# A minibinder against a Rieske domain protein

The target was a Rieske domain-containing protein from the bacterial family Paenibacillaceae. Its binding site lay across a set of strands, bordered by loops and a short helical stretch, and offered aliphatic, aromatic and charged side chains.

Target sequence: METGRFITVGNENDFLSQLGRVVQLGDREIAVFRTSDHQWFALDNQSPHPKGGPLSEAIVSGHYIYDPLYDWKIELSTGLVQAPDQGQVRVYPIRAVDGRVEVGV

Starting binder, 75 residues: MKEEEILESAARVYFEKKGGRGANFFDDIDENSEAYRAMAKLSPEEAVREAAAKYKNSKDPYARRLVRFYERLLQ

Here is the predicted structure of the unmutated complex.
């Protein structure tokens, strides 16, 4: 159980459905996604692929993103790259409270 | 027809016909919609090419992201 601090990264209306957005958390870039079923996800904005690249521009469907650079599919809730590929990106707790979006560190 | 309905239908058709890791993307699309039925008649490449061309100058940020994505698929 992680009960660390939550940091406000924006207002709920700053994040469009299905469109990833980069936020800064200290010296880290976090890709924030809001899904069509109104769930929030936060991942490092760095593909786990050896060549790297941002995740914020990935296409969202359900609770997955598709990274066209490598033809990789990543599950938003776990950060796990889906078979047949392998890898994982760090995911962060995220919540919307009173119109603010907060990411846990 | 709404921009996102046409664009998402094009993506659905593309991934369904191509298969691969994105095959189940946009599974919640209304297959009875005019947008889906129009796209489903096209080859995967034609669907995304036509949708991207139609909305290349959209002011909607989501539409622009999908257009850019389709252009990369066609490279």
């Amino acid at each position: 159980m992680e009960t660390g601090r939550f940091i406000t990264v924006g207002n709920e209306n700053d994040f469009l459905s299905q469109l990833g957005r980069v936020v800064q958390l200290g010296d880290r870039e976090i890709a924030v996604f809001r899904t069509s079923d109104h769930q929030w996800f936060a991942l490092d904005n760095q593909s786990p692929h050896p060549k790297g690249g941002p995740l914020s521009e990935a296409i969202v469907s359900g609770h997955y993103i598709y990274d066209p650079l490598y033809d990789w599919k990543i599950e938003l809730s776990t950060g796990l790259v889906q078979a047949p590929d392998q890898g994982q990106v760090r995911v962060y707790p995220i919540r919307a409270v009173d119109g603010r979006v907060e990411v846990g560190v | 027809m709404k921009e996102e309905e046409i664009l998402e239908s094009a993506a659905r058709v593309y991934f369904e016909k191509k298969g691969g890791r994105g095959a189940n993307f946009f599974d919640d699309i209304d297959e009875n919609s005019e947008a889906y039925r129009a796209m489903a008649k096209l080859s995967p490449e034609e669907a995304v090419r036509e949708a991207a061309a139609k909305y290349k100058n959209s002011k909607d940020p989501y539409a622009r992201r999908l257009v850019r994505f389709y252009e990369r698929l066609l490279q």

Nothing here was measured: the structures were computed, and the effect of each mutation was inferred from how a predictive model rated the interface.

In the starting complex, a binder loop carrying Arg21, Phe25 and Phe26 lay against the target's Ile59, Tyr66, Asp71 and their neighbours. The binder's fourth helix reached from the target's Leu16 to its Pro68. Each mutant of the binder was made from the running best and compared with it.

## The fourth helix and the loop

The first mutant combined D28E, Y62A and Y70L. The binder's Tyr62 had packed against the target's Gln18, while Asp28 and Tyr70 had no lasting contact with the target. Predicted binding improved greatly relative to the starting design, and this mutant became the running best.

Ala62 lay against the target's Gln18 and Leu19. Glu28 packed on the target's Gly62 and Tyr64 and hydrogen-bonded to the backbone of His63, whereas Leu70 made no steady contact. The binder's first helix also engaged, with Glu4 and Glu8 both reaching the target's Gln18. Removing a bulky ring may have let the binder settle closer, and the longer acid may have extended the loop's reach, but the three contributions could not be separated.

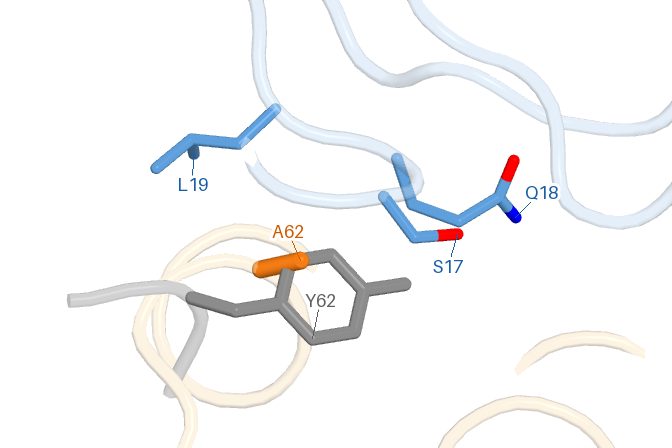
Y62A beside the target's Ser17, Gln18 and Leu19, with the old side chain in gray, the new one in orange and target residues in blue. Each close-up shows one of several predicted models, with close polar atoms joined by dashes; the text counts only contacts that most of the models share.

F69H and R72N were made together in the fourth helix. Phe69 had packed on the target's Ile59 and Pro68, and Arg72 had only grazed Pro68. The predicted outcome for binding was a steep decline. The binder shifted, His69 kept Pro68 but lost Ile59, and Asn72 made no steady contact. The loop also lost backbone hydrogen bonds to the target's Lys73 and Tyr66. A smaller, more polar ring probably covered this hydrophobic patch poorly, though R72N may have contributed.

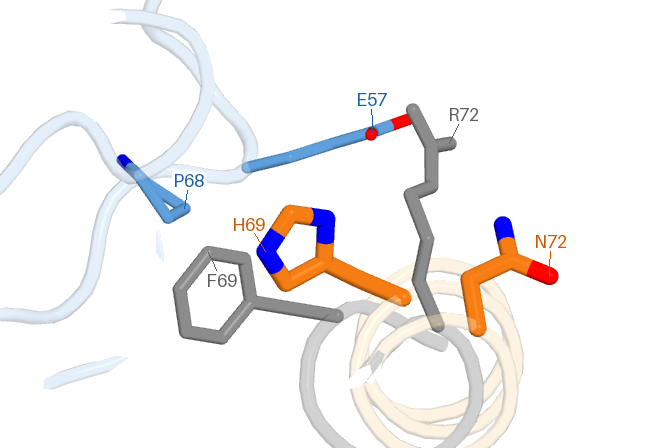
F69H and R72N near the target's Glu57 and Pro68, with the old binder overlaid on the new pose.

The next mutant carried E8H, F26L and E28R. Glu8 had hydrogen-bonded to the target's Gln18 and Ser61, and Glu28 had rested on its Gly62 and Tyr64. Phe26 had packed on the target's Ile59, Ser61 and Tyr66, with a backbone hydrogen bond to Tyr66. The computed verdict was far worse. No reliable placement of the binder emerged, so there were no new contacts to inspect, and any of the three mutations could have been responsible.

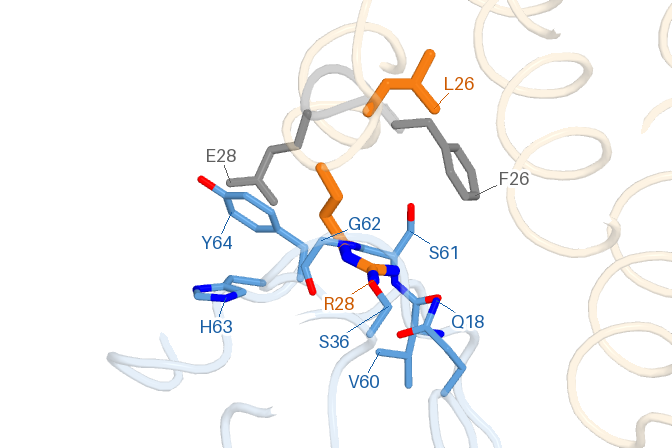
E28R and F26L overlaid on the earlier pose, near the target's Val60, Ser61, Gly62, His63 and Tyr64.

A23D altered a loop residue that had no steady contact with the target. In the prediction it seemed to help binding, and the mutant became the running best. Asp23 made no steady contact either, and the binder's Glu4 lost its packing on the target's Gln18, so the contacts did not explain the gain. Aspartate often stabilizes turns and might have favored the loop's bound shape.

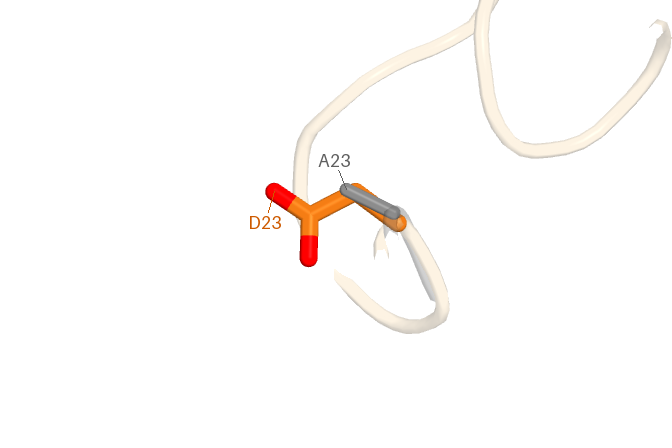
A23D, with no target residue close enough to be drawn.

## The loop along the target's strands

F26P was paired with L66M. Phe26 had lain across the target's Ile59, Ser61 and Tyr66, and the binder's Leu66 had also packed on Ile59. According to the structural model, the pair sharply decreased binding, leaving no dependable pose. Proline lacks both an aromatic ring and an amide hydrogen, and it restricts the backbone, so it plausibly disturbed the loop. The part played by the more flexible methionine was unresolved.

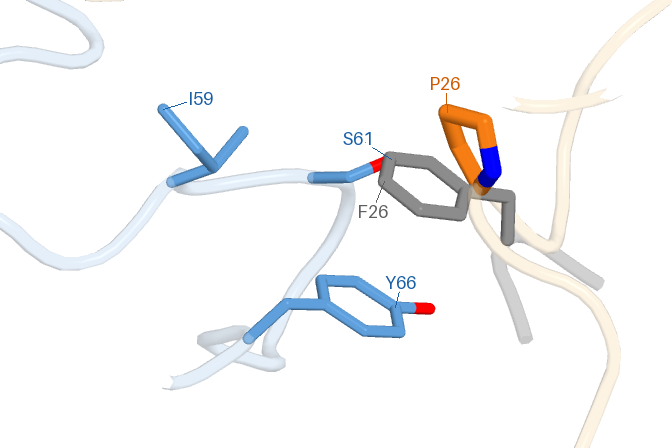
F26P beside the target's Ile59, Ser61 and Tyr66.

N24D exchanged an amide for an acid at a residue whose backbone had hydrogen-bonded to the target's Lys73. When it came to this mutation, predicted binding got much worse. The backbone bond survived, but the binder's Glu8 lost hold of the target's Ser61, and Arg21 lost its bond to the backbone of the target's Tyr70. Because the mutation stood alone, it showed that the side chain mattered even where the contact ran through the backbone. A new negative charge beside the binder's Asp23, or the loss of a hydrogen-bond donor, may have unsettled the loop.

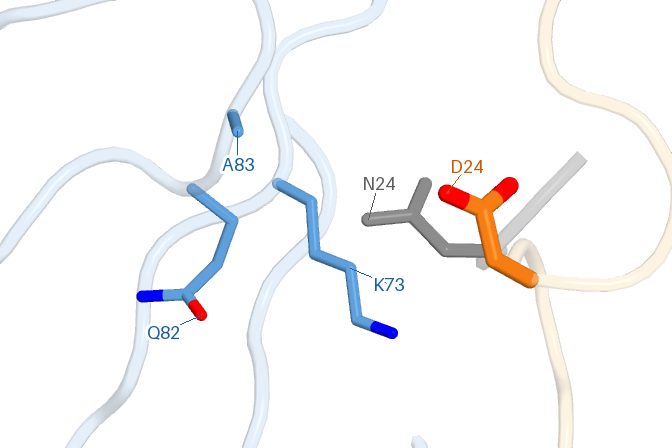
N24D near the target's Lys73, Gln82 and Ala83.

R21K and E28D each preserved a charge. Arg21 had formed a salt bridge with the target's Asp85 and hydrogen bonds to the backbone of Tyr70 and Asp71, while Glu28 had bonded to the backbone of the target's His63. Computed binding weakened markedly relative to the running best. Lys21 kept the salt bridge and packed on the target's Asp71 and Pro84, but the backbone bonds were gone, and Asp28 only brushed its former partners. Charge alone was apparently insufficient: arginine's branched donor group, glutamate's reach, or both seemed to matter.

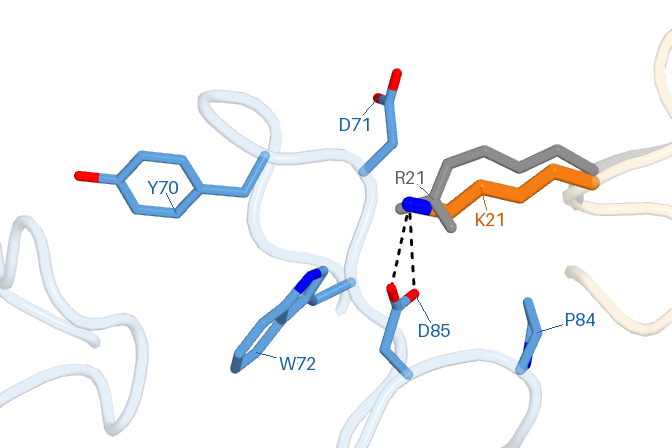
R21K among the target's Tyr70, Asp71, Pro84 and Asp85.

## The helices and the rim of the site

E4A came with F69I. Glu4 had made only glancing contact with the target's Gln18, and Phe69 had covered its Ile59 and Pro68. The modelled result for binding was a large decline, without a convincing pose. Isoleucine is hydrophobic but shorter and branched near the backbone, so it may have failed to span the patch. That would agree with the histidine mutant, although neither isolated position 69.

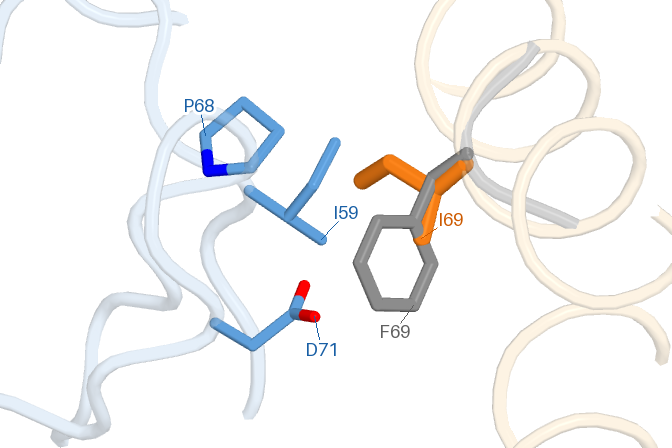
F69I overlaid on the earlier pose, near the target's Ile59, Pro68 and Asp71.

A62E and R72D put two acids into the fourth helix. Ala62 had sat against the target's Gln18 and Leu19. In this running best, Arg72 had bonded to the backbone of the target's Pro68 and formed a salt bridge with Asp71. The predicted call was much worse, and the model could not place the binder with confidence. Glu62 may have crowded a charge against Leu19, and Asp72 may have been repelled by Asp71.

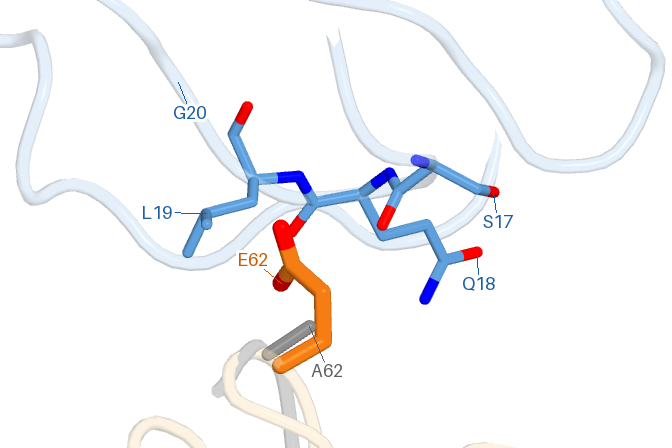
A62E overlaid on the earlier pose, beside the target's Ser17, Gln18, Leu19 and Gly20.

R21L and A62L introduced leucines. Arg21 had bonded to the target's Tyr70, Asp71 and Asp85, and Ala62 had packed on its Gln18 and Leu19. The pair seemed to hurt predicted binding severely. The pose moved, leaving Leu21 on the target's Tyr66 and Lys73 and Leu62 on Gln18 alone, while the binder's Glu8 lost Gln18 and Ser61. Leucine cannot replace arginine's polar bonds, and extra bulk at position 62 may have pushed the first helix away.

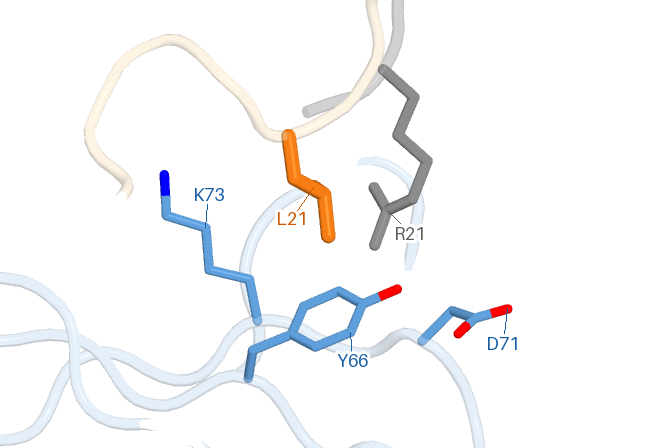
R21L near the target's Tyr66, Asp71 and Lys73, with the old binder overlaid on the new pose.

N24L was combined with R65A. Asn24 had made its backbone bond to the target's Lys73. Arg65 had packed along the target's Glu57 and Ile59 and bonded to the backbone of Ser56. The structural model indicated a large decrease in binding and found no credible pose. Alanine could supply neither arginine's long packing surface nor its donors, and leucine removed a polar group from the loop. Either loss might have sufficed.

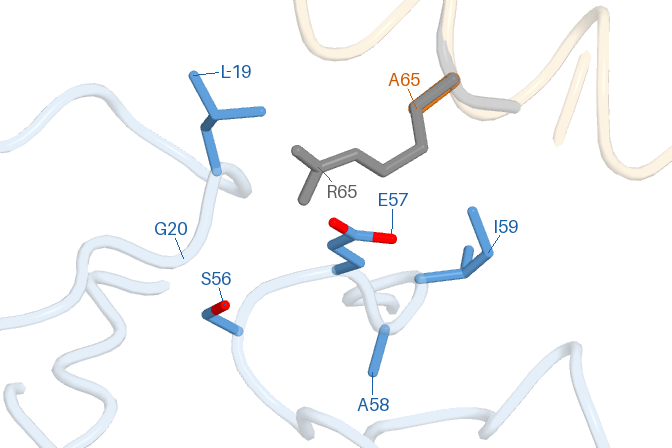
R65A overlaid on the earlier pose, near the target's Leu19, Ser56, Glu57 and Ile59.

## Around the target's Ile59 and Ser61

F26L and L66A shrank two binder side chains that had packed on the target's Ile59, with Phe26 also covering Ser61 and Tyr66. With this pair, expected binding got far worse, and the binder's placement became uncertain. Trimming both probably left the hydrophobic center of the interface underfilled.

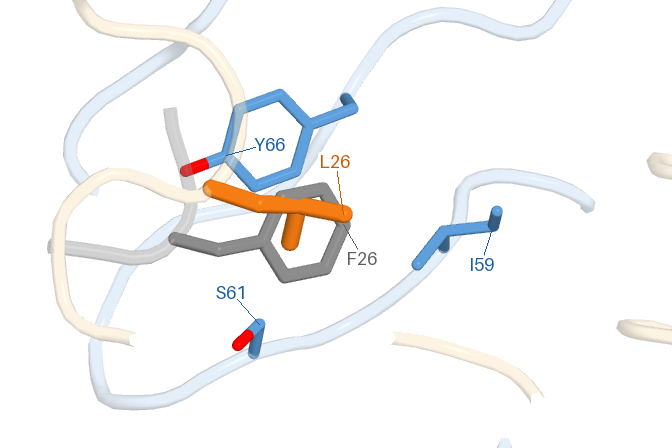
F26L beside the target's Ile59, Ser61 and Tyr66.

Another mutant joined F26Y, E28D and A62Y, the latter two restoring starting residues. Phe26 had contacted the target's Ile59, Ser61 and Tyr66, Glu28 its Gly62 to Tyr64, and Ala62 its Gln18 and Leu19. Predicted binding was greatly weakened relative to the running best. In a shifted pose, Tyr26 lost the target's Tyr66, and its backbone bonded to Ser61 instead. Asp28 had no steady contact, Tyr62 scarcely met the target, and the binder's Glu8 let go. This resembled the starting arrangement, suggesting that the reversions mattered whatever the added hydroxyl did.

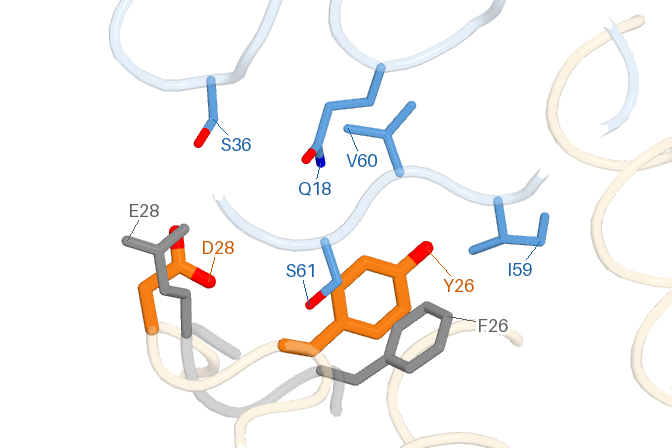
F26Y and E28D near the target's Ile59, Val60 and Ser61, with the old binder overlaid on the new pose.

E4T and E28H replaced two glutamates. Glu4 had grazed the target's Gln18, and Glu28 had packed on its Gly62 and Tyr64 and bonded to the backbone of His63. The computed outcome for binding was an improvement, and the mutant became the running best.

Thr4 both packed on and hydrogen-bonded to the target's Gln18. His28 packed on the target's Ser61 and Gly62, bonding to Ser61 and to the backbone of Gly62, while the binder's Ala62 lost contact with Leu19. Both new side chains combine a compact packing surface with hydrogen bonding, which likely suited this polar, uncharged edge. Neither could be credited alone.

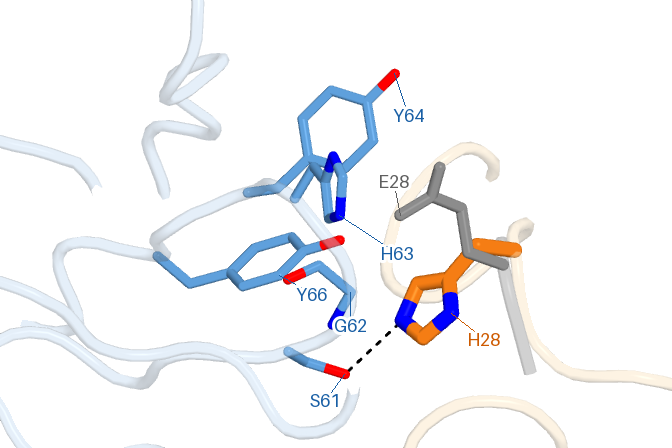
E28H beside the target's Ser61, Gly62, His63, Tyr64 and Tyr66.

## The polar edges

N24W and A62M enlarged two side chains. Asn24 had by then bonded to the backbone of the target's Ala83 as well as to Lys73, and Ala62 had packed on the target's Gln18. The model's call on binding was far worse, with no trustworthy pose. Crowding at either position was plausible, and Trp24 would also have lacked the small amide suited to bonding with Ala83.

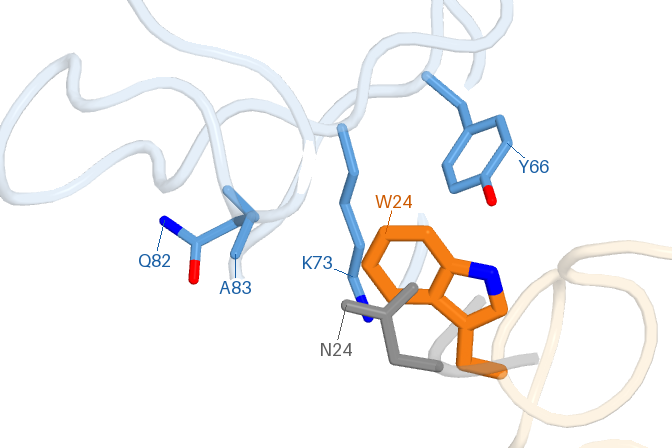
N24W among the target's Tyr66, Lys73, Gln82 and Ala83.

E8K reversed the charge of a residue that had hydrogen-bonded to the target's Gln18 and Ser61. It seemed to hurt modelled binding badly. Lys8 still bonded to Gln18 and packed on Ser61, but traded the Ser61 hydrogen bond for one to the backbone of the target's Val60. The binder's Thr4 lost Gln18 and His28 lost its bond to the target's Gly62, although Arg72 regained a salt bridge with the target's Asp71. Replacing an acceptor with a donor probably disrupted the polar network along this edge.

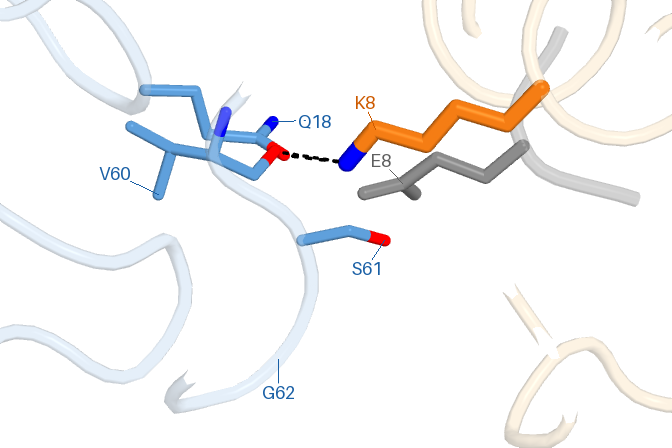
E8K near the target's Gln18, Val60, Ser61 and Gly62.

E8A, F26Y and R72M were made together. Glu8 had bridged the target's Gln18 and Ser61, Phe26 had packed on its Ile59, Ser61 and Tyr66, and Arg72 had lightly touched its Pro68. According to the model, they decreased binding steeply, and no reliable pose remained. Alanine could not form the glutamate's hydrogen bonds, a likely cost given E8K, but the other mutations may have added to it.

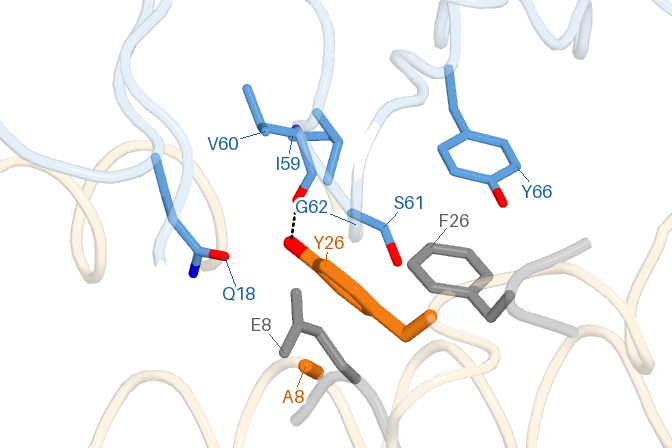
F26Y and E8A near the target's Gln18, Ile59, Ser61 and Tyr66.

## The assembled interface

The best design overall carried E4T, A23D, D28H, Y62A and Y70L. Its interface was modelled with confidence, and its predicted binding was far better than that of the starting design.

Final sequence: MKETEILESAARVYFEKKGGRGDNFFDHIDENSEAYRAMAKLSPEEAVREAAAKYKNSKDPAARRLVRFLERLLQ

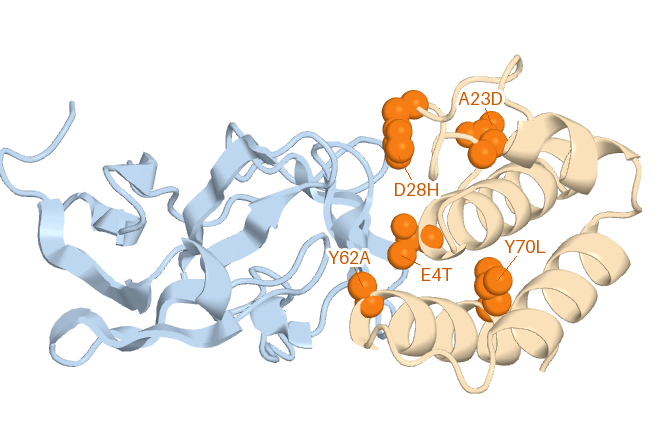
The final complex, with the target in pale blue, the binder in pale orange and side chains that differ from the start as orange spheres.

The predictions favored a hydrophobic center, with the binder's Phe26, Leu66 and Phe69 gathered on the target's Ile59, Phe25 and Phe26 against Tyr66, and Phe69 extending to Pro68. They also favored long hydrogen-bond donors on the flanks: the binder's Arg21 reached the target's Asp85 and the backbone of Asp71, and Arg65 reached the backbone of Ser56 and Glu57. In the loop, Asn24 bonded to the target's Lys73 and Ala83, Asp27 paired with Lys73, and Asp23 helped without steady contact.

Along the target's Gln18, Ser61 and Gly62, the predictions preferred an acceptor at binder position 8, threonine at 4 together with histidine at 28, and a small residue at 62. The clearest things to avoid were aspartate at 24 and lysine at 8, each tested alone. Bulk at 62, replacement of the central phenylalanines, and loss of Arg21 or Arg65 were also disfavored, though only in combination with other mutations.